Client: The target is NHP2-like protein 1, with this sequence: MTEPEVNPKAYPLADAQLTKTLLDLVQQAANYKQLRKGANEATKTLNRGIAEFIVMAADAEPLEIILHLPLLCEDKNVPYVFVRSKQALGRACGVSRPVIACAVTIKEGSQLKPQIQSLQQSIERLLV

The starting minibinder is: GKKLNRDEILTELLKEFTKVYLEKGVGEGFEKDLEKKTKSFAKRKKKNYVDEDDDDDDEEEIEAKILKIGKKHIKRAVRIFRAFAQ

A model of the two together, with the target as the first chain:
């Protein structure tokens, strides 16, 4: 039996229910052109002040290559969260490759705003 | 060198912290290694940093501002990297 316990080192890690909600929103954000894919793109959205929240993959190898993102998010007061699988995040982003980080971006008049705000609150509760 | 604002300076510094972790891992002295990296980074980048309240700050004042930015993030970086190393 391999690994029923999750290593908590990818903090905070979304549980299964939150992961499903997150990945669904990421997919919708991609369709509405409110998504930037990649660690460099996420960094740019944070520096430009247009990030609503950041999603990262806990199985990035090595995980350290995205570790500046949590640090930057805390400086910018942007919610951030890990999901378990870069493959699942890639599929949600609408690409056939793994994605280790992405950013949901601010868009005026977005139809997604209520779901984004709900997820931001859920993520903030995880960050304590 | 290209002129960088506070956010860009912070991003560059945090990437330097990641490089220290990749090179040396987390052990005794990791926090001191980040402090050393911050000091050398501040010396290199003082000519590139433009504060939002930009006046004629001299290079010593700019270096000190970069050090202050880095100091605020060292403990957070140590906490996060130690969690990943366990």
């Amino acid at each position: 039996m391999t690994e029923p316990e999750v290593n908590p080192k990818a903090y905070p890690l979304a549980d299964a229910q939150l992961t499903k909600t997150l990945l669904d929103l990421v997919q919708q954000a991609a369709n509405y052109k409110q998504l930037r894919k990649g660690a460099n793109e996420a960094t740019k959205t944070l520096n430009r002040g247009i990030a609503e929240f950041i999603v990262m993959a806990a199985d990035a190898e090595p995980l350290e290559i995205i570790l500046h993102l949590p640090l930057l998010c805390e400086d910018k007061n942007v919610p951030y969260v890990f999901v378990r699988s870069k493959q699942a995040l890639g599929r949600a982003c609408g690409v056939s490759r793994p994605v280790i980080a992405c950013a949901v971006t601010i868009k005026e008049g977005s139809q997604l705003k209520p779901q984004i705000q709900s997820l931001q609150q859920s993520i903030e509760r995880l960050l304590v | 060198g290209k002129k960088l604002n506070r956010d860009e300076i912070l991003t560059e510094l945090l990437k330097e912290f990641t490089k220290v972790y990749l090179e040396k891992g987390v052990g005794e002295g990791f926090e001191k290694d980040l402090e050393k990296k911050t000091k050398s980074f501040a010396k290199r980048k003082k000519k590139n940093y433009v504060d939002e309240d930009d006046d004629d700050d001299d290079e010593e004042e700019i270096e000190a501002k970069i050090l202050k930015i880095g100091k605020k993030h060292i403990k957070r970086a140590v906490r996060i990297f130690r969690a990943f190393a366990q």

Consultant: The structures and outcomes here are all predictions, with no measured affinities behind them.

Client: The first candidate makes the mutation D7T in the binder's helix 1. How does it fare?

Consultant: It is predicted to diminish binding, so the starting design remains the incumbent. Binder D7 rests against target N47 and forms a salt bridge with target K76. Threonine is neutral and cannot keep that charge pair, which may be the cost. The candidate has no reliable pose, so I cannot say what T7 touches.

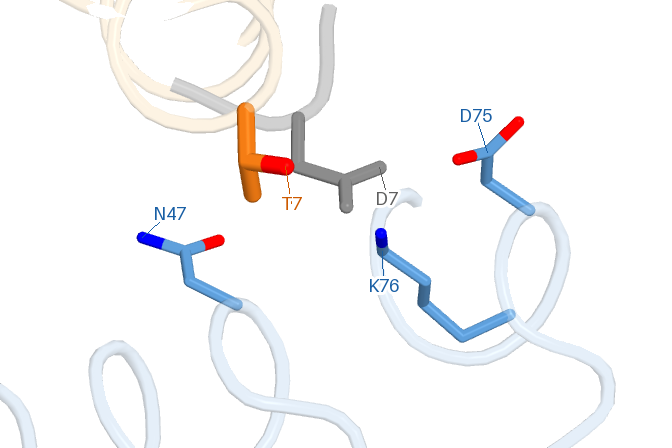
Binder mutation D7T, with the old side chain in gray, the new one in orange and target N47, D75 and K76 in blue. The close-ups each come from a single predicted structure, whose polar contacts are dashed; the text counts only contacts that most of the models share.

Client: What about R6Y in helix 1 together with R76D in helix 3?

Consultant: That pair is inferior by the score and is dropped. In the incumbent, binder R6 only grazes target D75, while binder R76 lies against target E74. The mutations remove two positive charges near these acids and add a negative one, so repulsion is plausible. However, the new placement is uncertain, and neither mutation can be blamed individually.

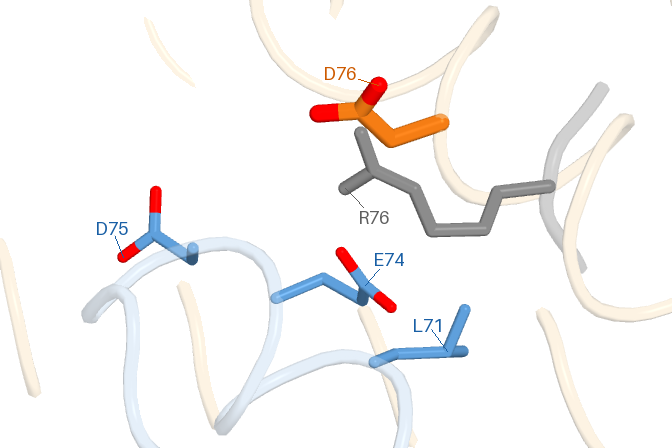
Binder mutation R76D beside target L71, E74 and D75.

Client: And T18K, further along helix 1?

Consultant: Binding is predicted to diminish, and the incumbent stays. Binder T18 touches target E64, so a lysine might seem a natural partner, but no dependable pose emerges to show such a pairing. Target L67 and L71 are also in the neighborhood, and a long, charged side chain may suit that partly nonpolar surface poorly.

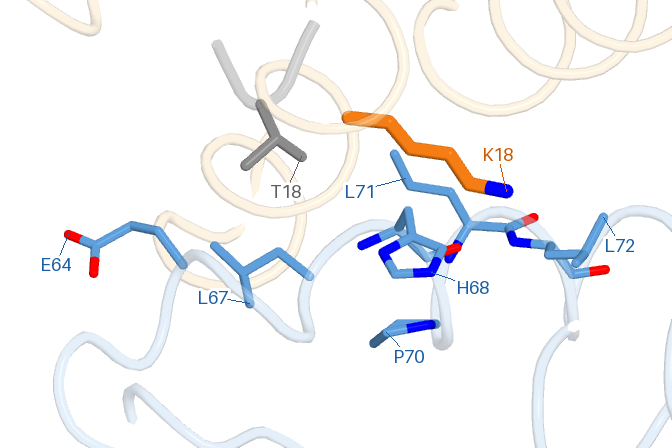
Binder mutation T18K, overlaid on the earlier design's pose, with target E64, L67, H68, P70, L71 and L72.

Client: Suppose T18V is combined with F84M in helix 3.

Consultant: This candidate is far superior by the score and becomes the incumbent, carrying both mutations forward. Where binder T18 meets target E64, V18 sits against target L67 and H68. Valine has nearly threonine's shape, with a methyl replacing the hydroxyl, which should suit a leucine neighbor. Binder F84 touches target K9 and L67, whereas the more flexible M84 lies on target L67 and P70. Both changes plausibly improve nonpolar packing, but they arrive together, so the credit cannot be divided.

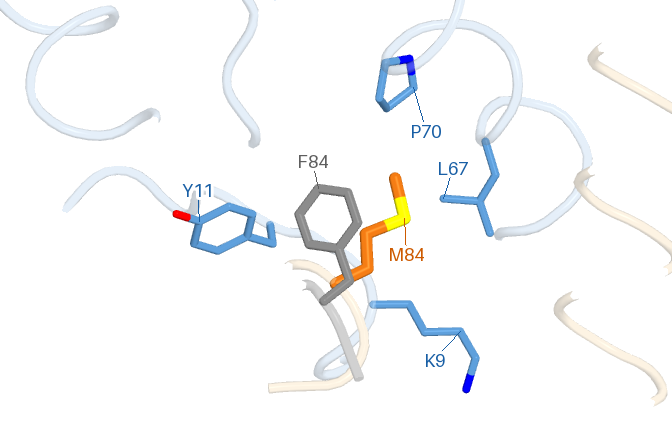
Binder mutation F84M, with the old binder overlaid on the new pose, near target K9, Y11, L67 and P70.

Client: What does I80M do in helix 3?

Consultant: It is predicted to diminish binding sharply, so isoleucine stays. Binder I80 nestles against target L71 and E74, and with methionine there the binder cannot be placed with confidence. Both residues are hydrophobic, so I infer that shape matters: compact, branched isoleucine may fill this spot better than a longer, floppier chain.

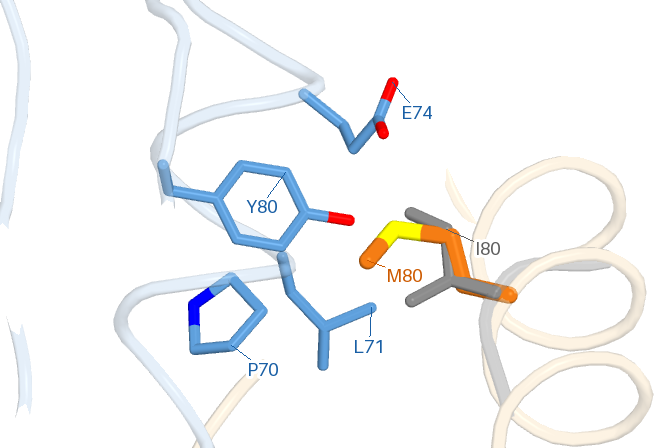
Binder mutation I80M among target P70, L71, E74 and Y80.

Client: How about K15M with V18T, both in helix 1?

Consultant: By the score, this is inferior to the incumbent, and neither mutation is kept. Binder residue 15 touches target H68 as either lysine or methionine. Returning binder residue 18 to threonine preserves its contact with target L67 but loses the one with H68. That fits a preference for valine, although this pair alone cannot establish it.

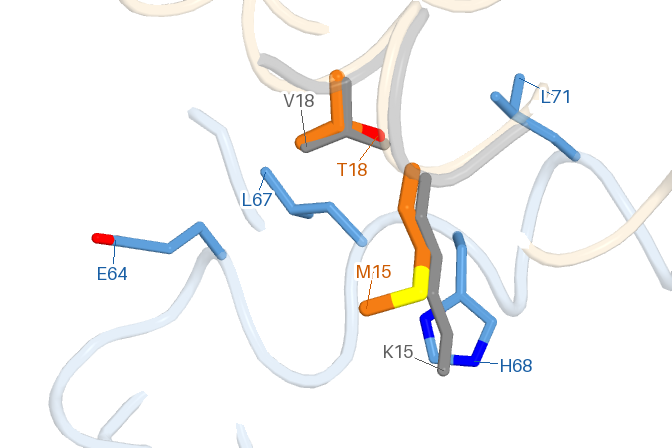
Binder mutations V18T and K15M with target E64, L67, H68 and L71.

Client: What happens with L14I in the same helix?

Consultant: The candidate is far inferior by the score and is set aside. Binder L14 leans on target L71 and L72, and I14 keeps both while adding target H68. The contacts alone therefore do not explain the drop. Isoleucine branches closer to the backbone, so it might crowd a place where the helix needs to approach the target closely.

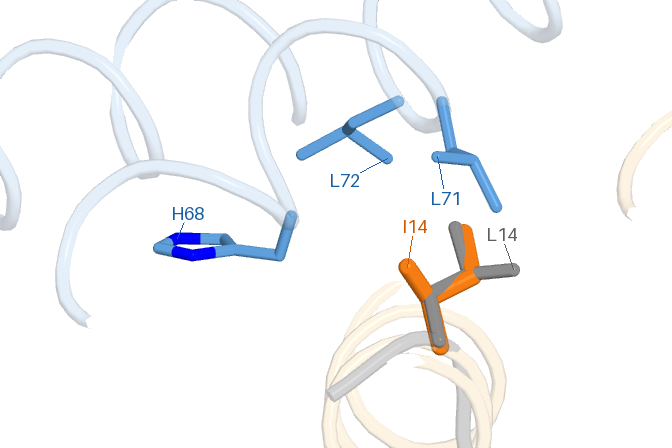
Binder mutation L14I facing target H68, L71 and L72.

Client: And R76H, over in helix 3?

Consultant: That mutation is predicted to diminish binding, so arginine is retained. In the current incumbent, binder R76 lies along target E74 and forms a salt bridge with target D75. H76 keeps the first contact but loses the bridge. Histidine is shorter and mostly uncharged, so this acidic patch probably favors arginine's reach and charge.

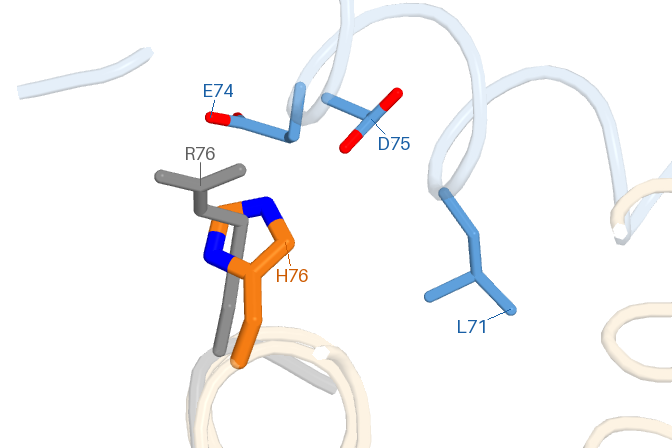
Binder mutation R76H next to target L71, E74 and D75.

Client: Back in helix 1, what comes of L14A?

Consultant: It is predicted to boost binding greatly, and this candidate is the new incumbent. Binder A14 touches target H68 and L71, where leucine touches L71 and L72. Alanine favors helices, and its small size may let this one settle more comfortably against the target, which also fits the isoleucine result.

The changes elsewhere are mixed. Binder R6 gains a salt bridge with target D75 but also approaches the like-charged target K76. Binder D7 comes near target D75, another like charge, and binder F81 loses contact with target L71. This suggests that the interface readjusts well beyond the mutated site.

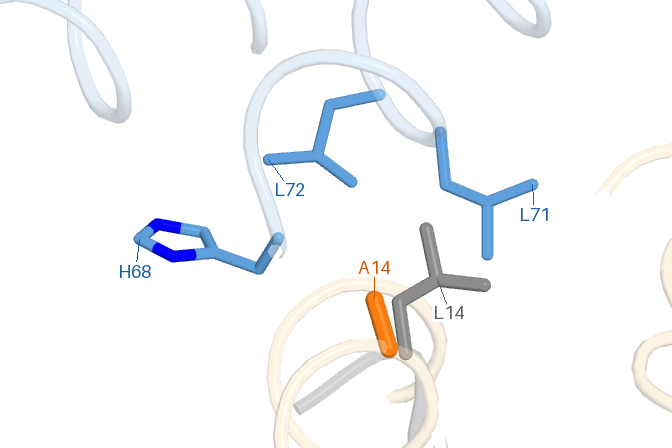
Binder mutation L14A facing target H68, L71 and L72.

Client: What does K15M do by itself?

Consultant: Predicted binding is essentially unchanged, so the incumbent keeps its lysine. Either side chain rests on target H68. That contact probably uses the nonpolar stretch the two have in common, with little need for lysine's charge.

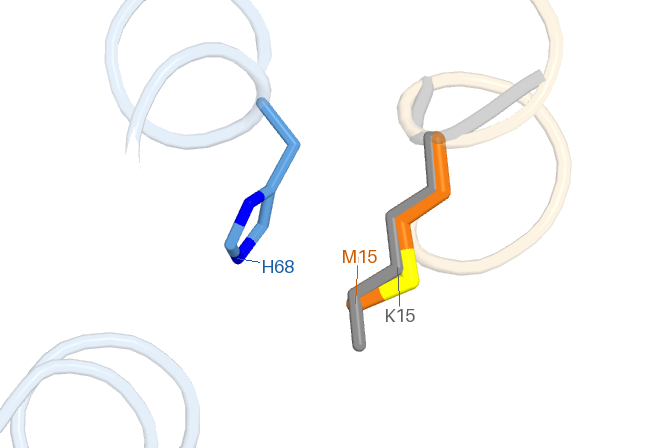
Binder mutation K15M beside target H68.

Client: And K15M together with D57F, in a binder loop?

Consultant: Together they are far inferior by the score, and both are discarded. Binder M15 still touches target H68, and binder residue 57 has no lasting contact with the target in either form. Elsewhere, binder F17 loses target L71 and binder Y21 loses target L67. Since K15M alone is neutral, suspicion falls on D57F or the combination. Replacing a loop's charge with a large hydrophobic ring might disturb the binder's own conformation.

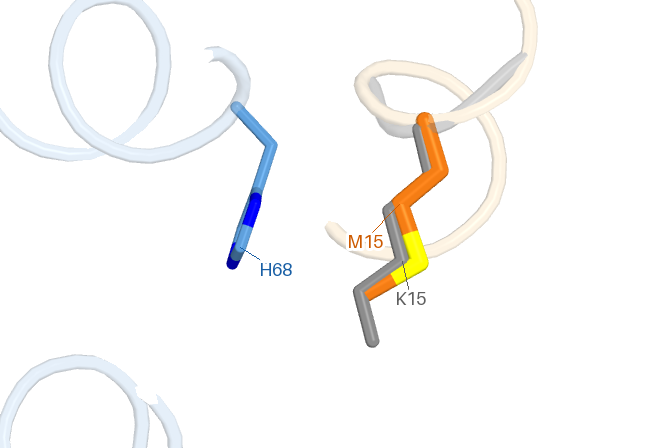
The K15M mutation of this binder pair, shown with target H68.

Client: How does H73W in helix 3 turn out?

Consultant: Binding is predicted to diminish steeply, so histidine stays. Binder H73 touches target L71 and D75 and hydrogen-bonds to D75. W73 keeps all of that and adds target L72, while binder F81 regains target L71. However, binder R6 loses its salt bridge with target D75, even as the like-charge approaches of binder R6 and D7 disappear. The larger ring may displace the start of helix 1, at a cost the extra packing does not repay.

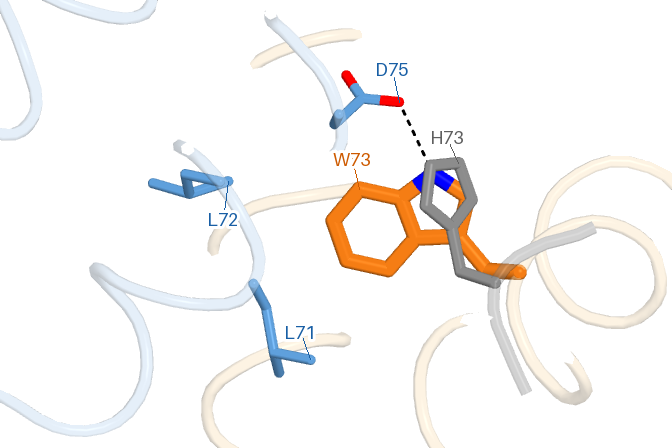
Binder mutation H73W with target L71, L72 and D75.

Client: What if D7T is paired with M84Y?

Consultant: The score rates that far inferior, and the incumbent holds. Binder T7 touches and hydrogen-bonds to target N47. It escapes aspartate's proximity to target D75 but gives up the salt bridge with target K76. Binder M84 here contacts target K9, L67, P70 and F82, and Y84 trades P70 for target A10 and Y11.

Helix 1 also loses the hydrogen bond from binder T11 to target N47, along with the contacts of binder F17 with target L71 and binder V18 with target H68. D7T is unfavorable alone in the starting design, so I cannot pin this drop on the tyrosine.

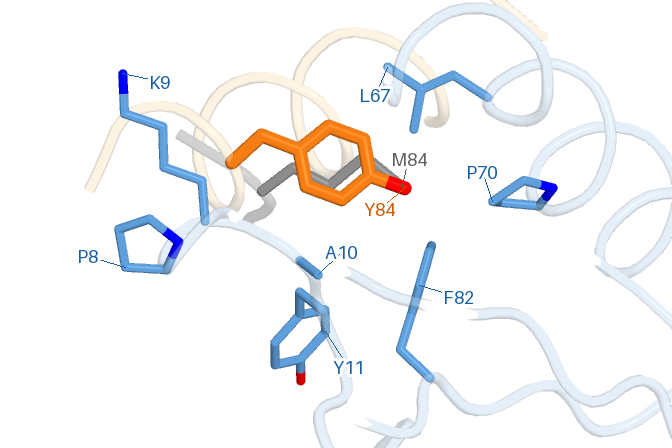
Binder mutation M84Y amid target P8, K9, A10, Y11, L67, P70 and F82.

Client: What about the charge reversal K68E in the binder's helix 3?

Consultant: It is predicted to diminish binding greatly and is not adopted. Neither lysine nor glutamate there makes a persistent target contact, so there is no direct explanation. Still, binder F17 and H73 both lose target L71, and binder Y21 loses target L67. The reversal might alter charge interactions within the binder and shift how its helices are presented.

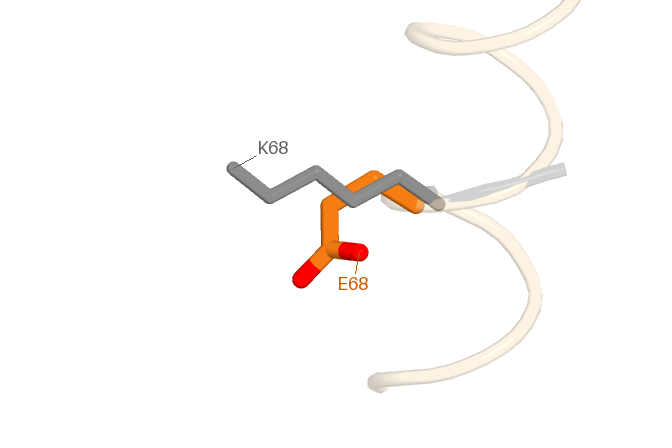
Binder mutation K68E, with no target residue near enough to be drawn.

Client: And K15M combined with V18I?

Consultant: This candidate is far inferior by the score, leaving the incumbent in place. Binder M15 keeps target H68, and binder I18 touches target E64, L67 and H68, just as V18 does in the incumbent. What disappears is the contact between binder Y21 and target L67. With K15M neutral alone, V18I is the likelier cause, perhaps because its extra carbon overfills a snug site.

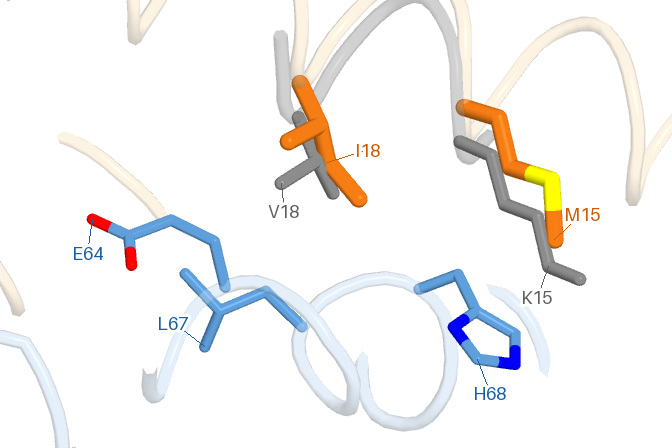
Binder mutations V18I and K15M near target E64, L67 and H68.

Client: What is the effect of Y21F in helix 1?

Consultant: It is predicted to boost binding, and the candidate takes over as incumbent. Binder Y21 lies against target L67, while F21, lacking the hydroxyl, lies against target K9, whose carbon chain can support an aromatic ring. Binder T11 gains target T43, and binder R76 and A77 gain target L71, although binder F17 loses it. The benefit may come from both helices reseating.

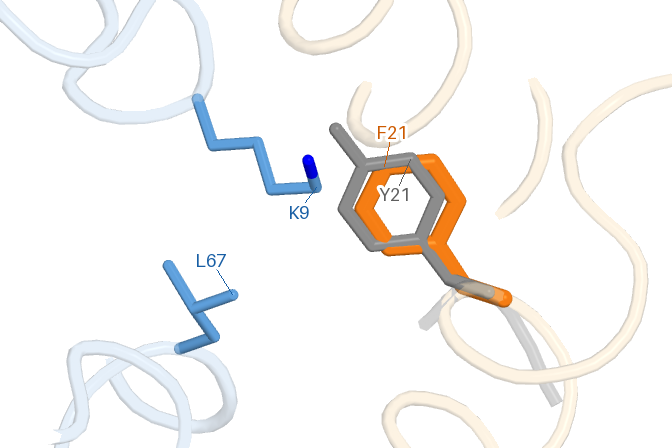
Binder mutation Y21F with target K9 and L67.

Client: How does R79N in helix 3 compare?

Consultant: It is about level by the score, so the incumbent keeps arginine. Binder R79 forms a salt bridge with target E74, whereas the shorter N79 makes no consistent target contact. Meanwhile, binder F17 regains target L71 and binder T11 loses target T43. Either this bridge contributes little, as is common for exposed charge pairs, or the other shifts offset its loss.

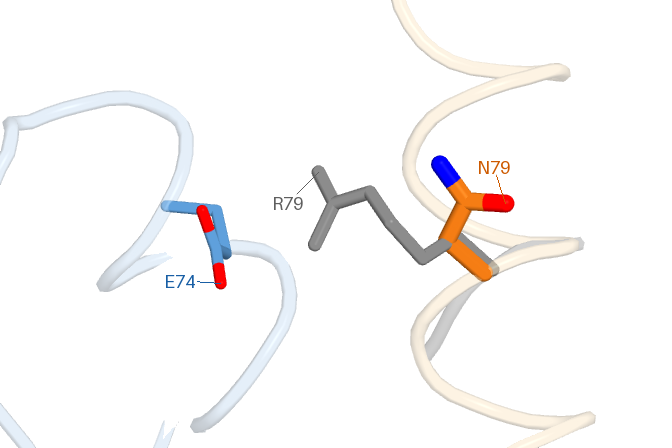
Binder mutation R79N beside target E74.

Client: Which design is best overall?

Consultant: The one carrying L14A, T18V, Y21F and F84M. It is far superior to the start by the score, and its interface is predicted with confidence.

Its sequence is: GKKLNRDEILTELAKEFVKVFLEKGVGEGFEKDLEKKTKSFAKRKKKNYVDEDDDDDDEEEIEAKILKIGKKHIKRAVRIFRAMAQ

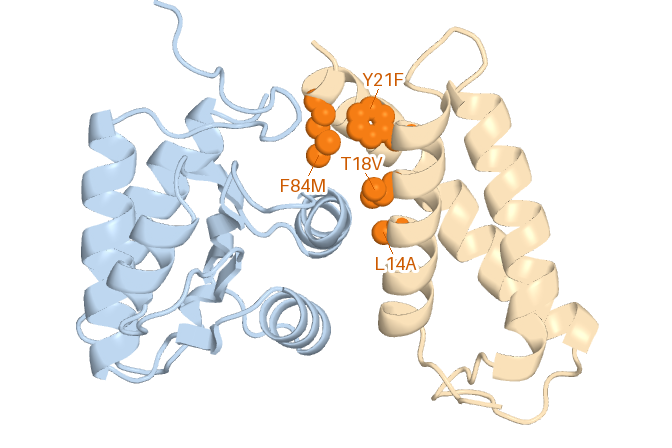
The whole final complex, with the target in pale blue, the binder in pale orange and the side chains that differ from the start as orange spheres.

Client: So what does this target want from a binder?

Consultant: The predictions favor two helices fitted closely over the target's nonpolar L67, P70, L71 and L72 and the adjoining H68. On binder helix 1, that means a tiny side chain at 14, a compact nonpolar valine at 18 and phenylalanine in preference to tyrosine at 21. On binder helix 3, they favor histidine over tryptophan at 73 and branched isoleucine at 80. Flexible methionine at 84 belongs to the favored set, though its contribution is never isolated.

Around that core, they favor keeping polar partners: binder D7 for target K76, binder T11 for target N47, and arginines at binder 6 and 76 near the target's acidic E74 and D75. Binder positions 15 and 79 are more forgiving, tolerating methionine and asparagine respectively.

They disfavor extra bulk at binder 14, 18 and 73, lysine at 18, methionine at 80 and removing the charge at 7 or 76. They also warn against treating binder positions away from the interface, such as 57 and 68, as free to change. On this surface, predicted binding appears to depend more on a close fit than on touching additional residues.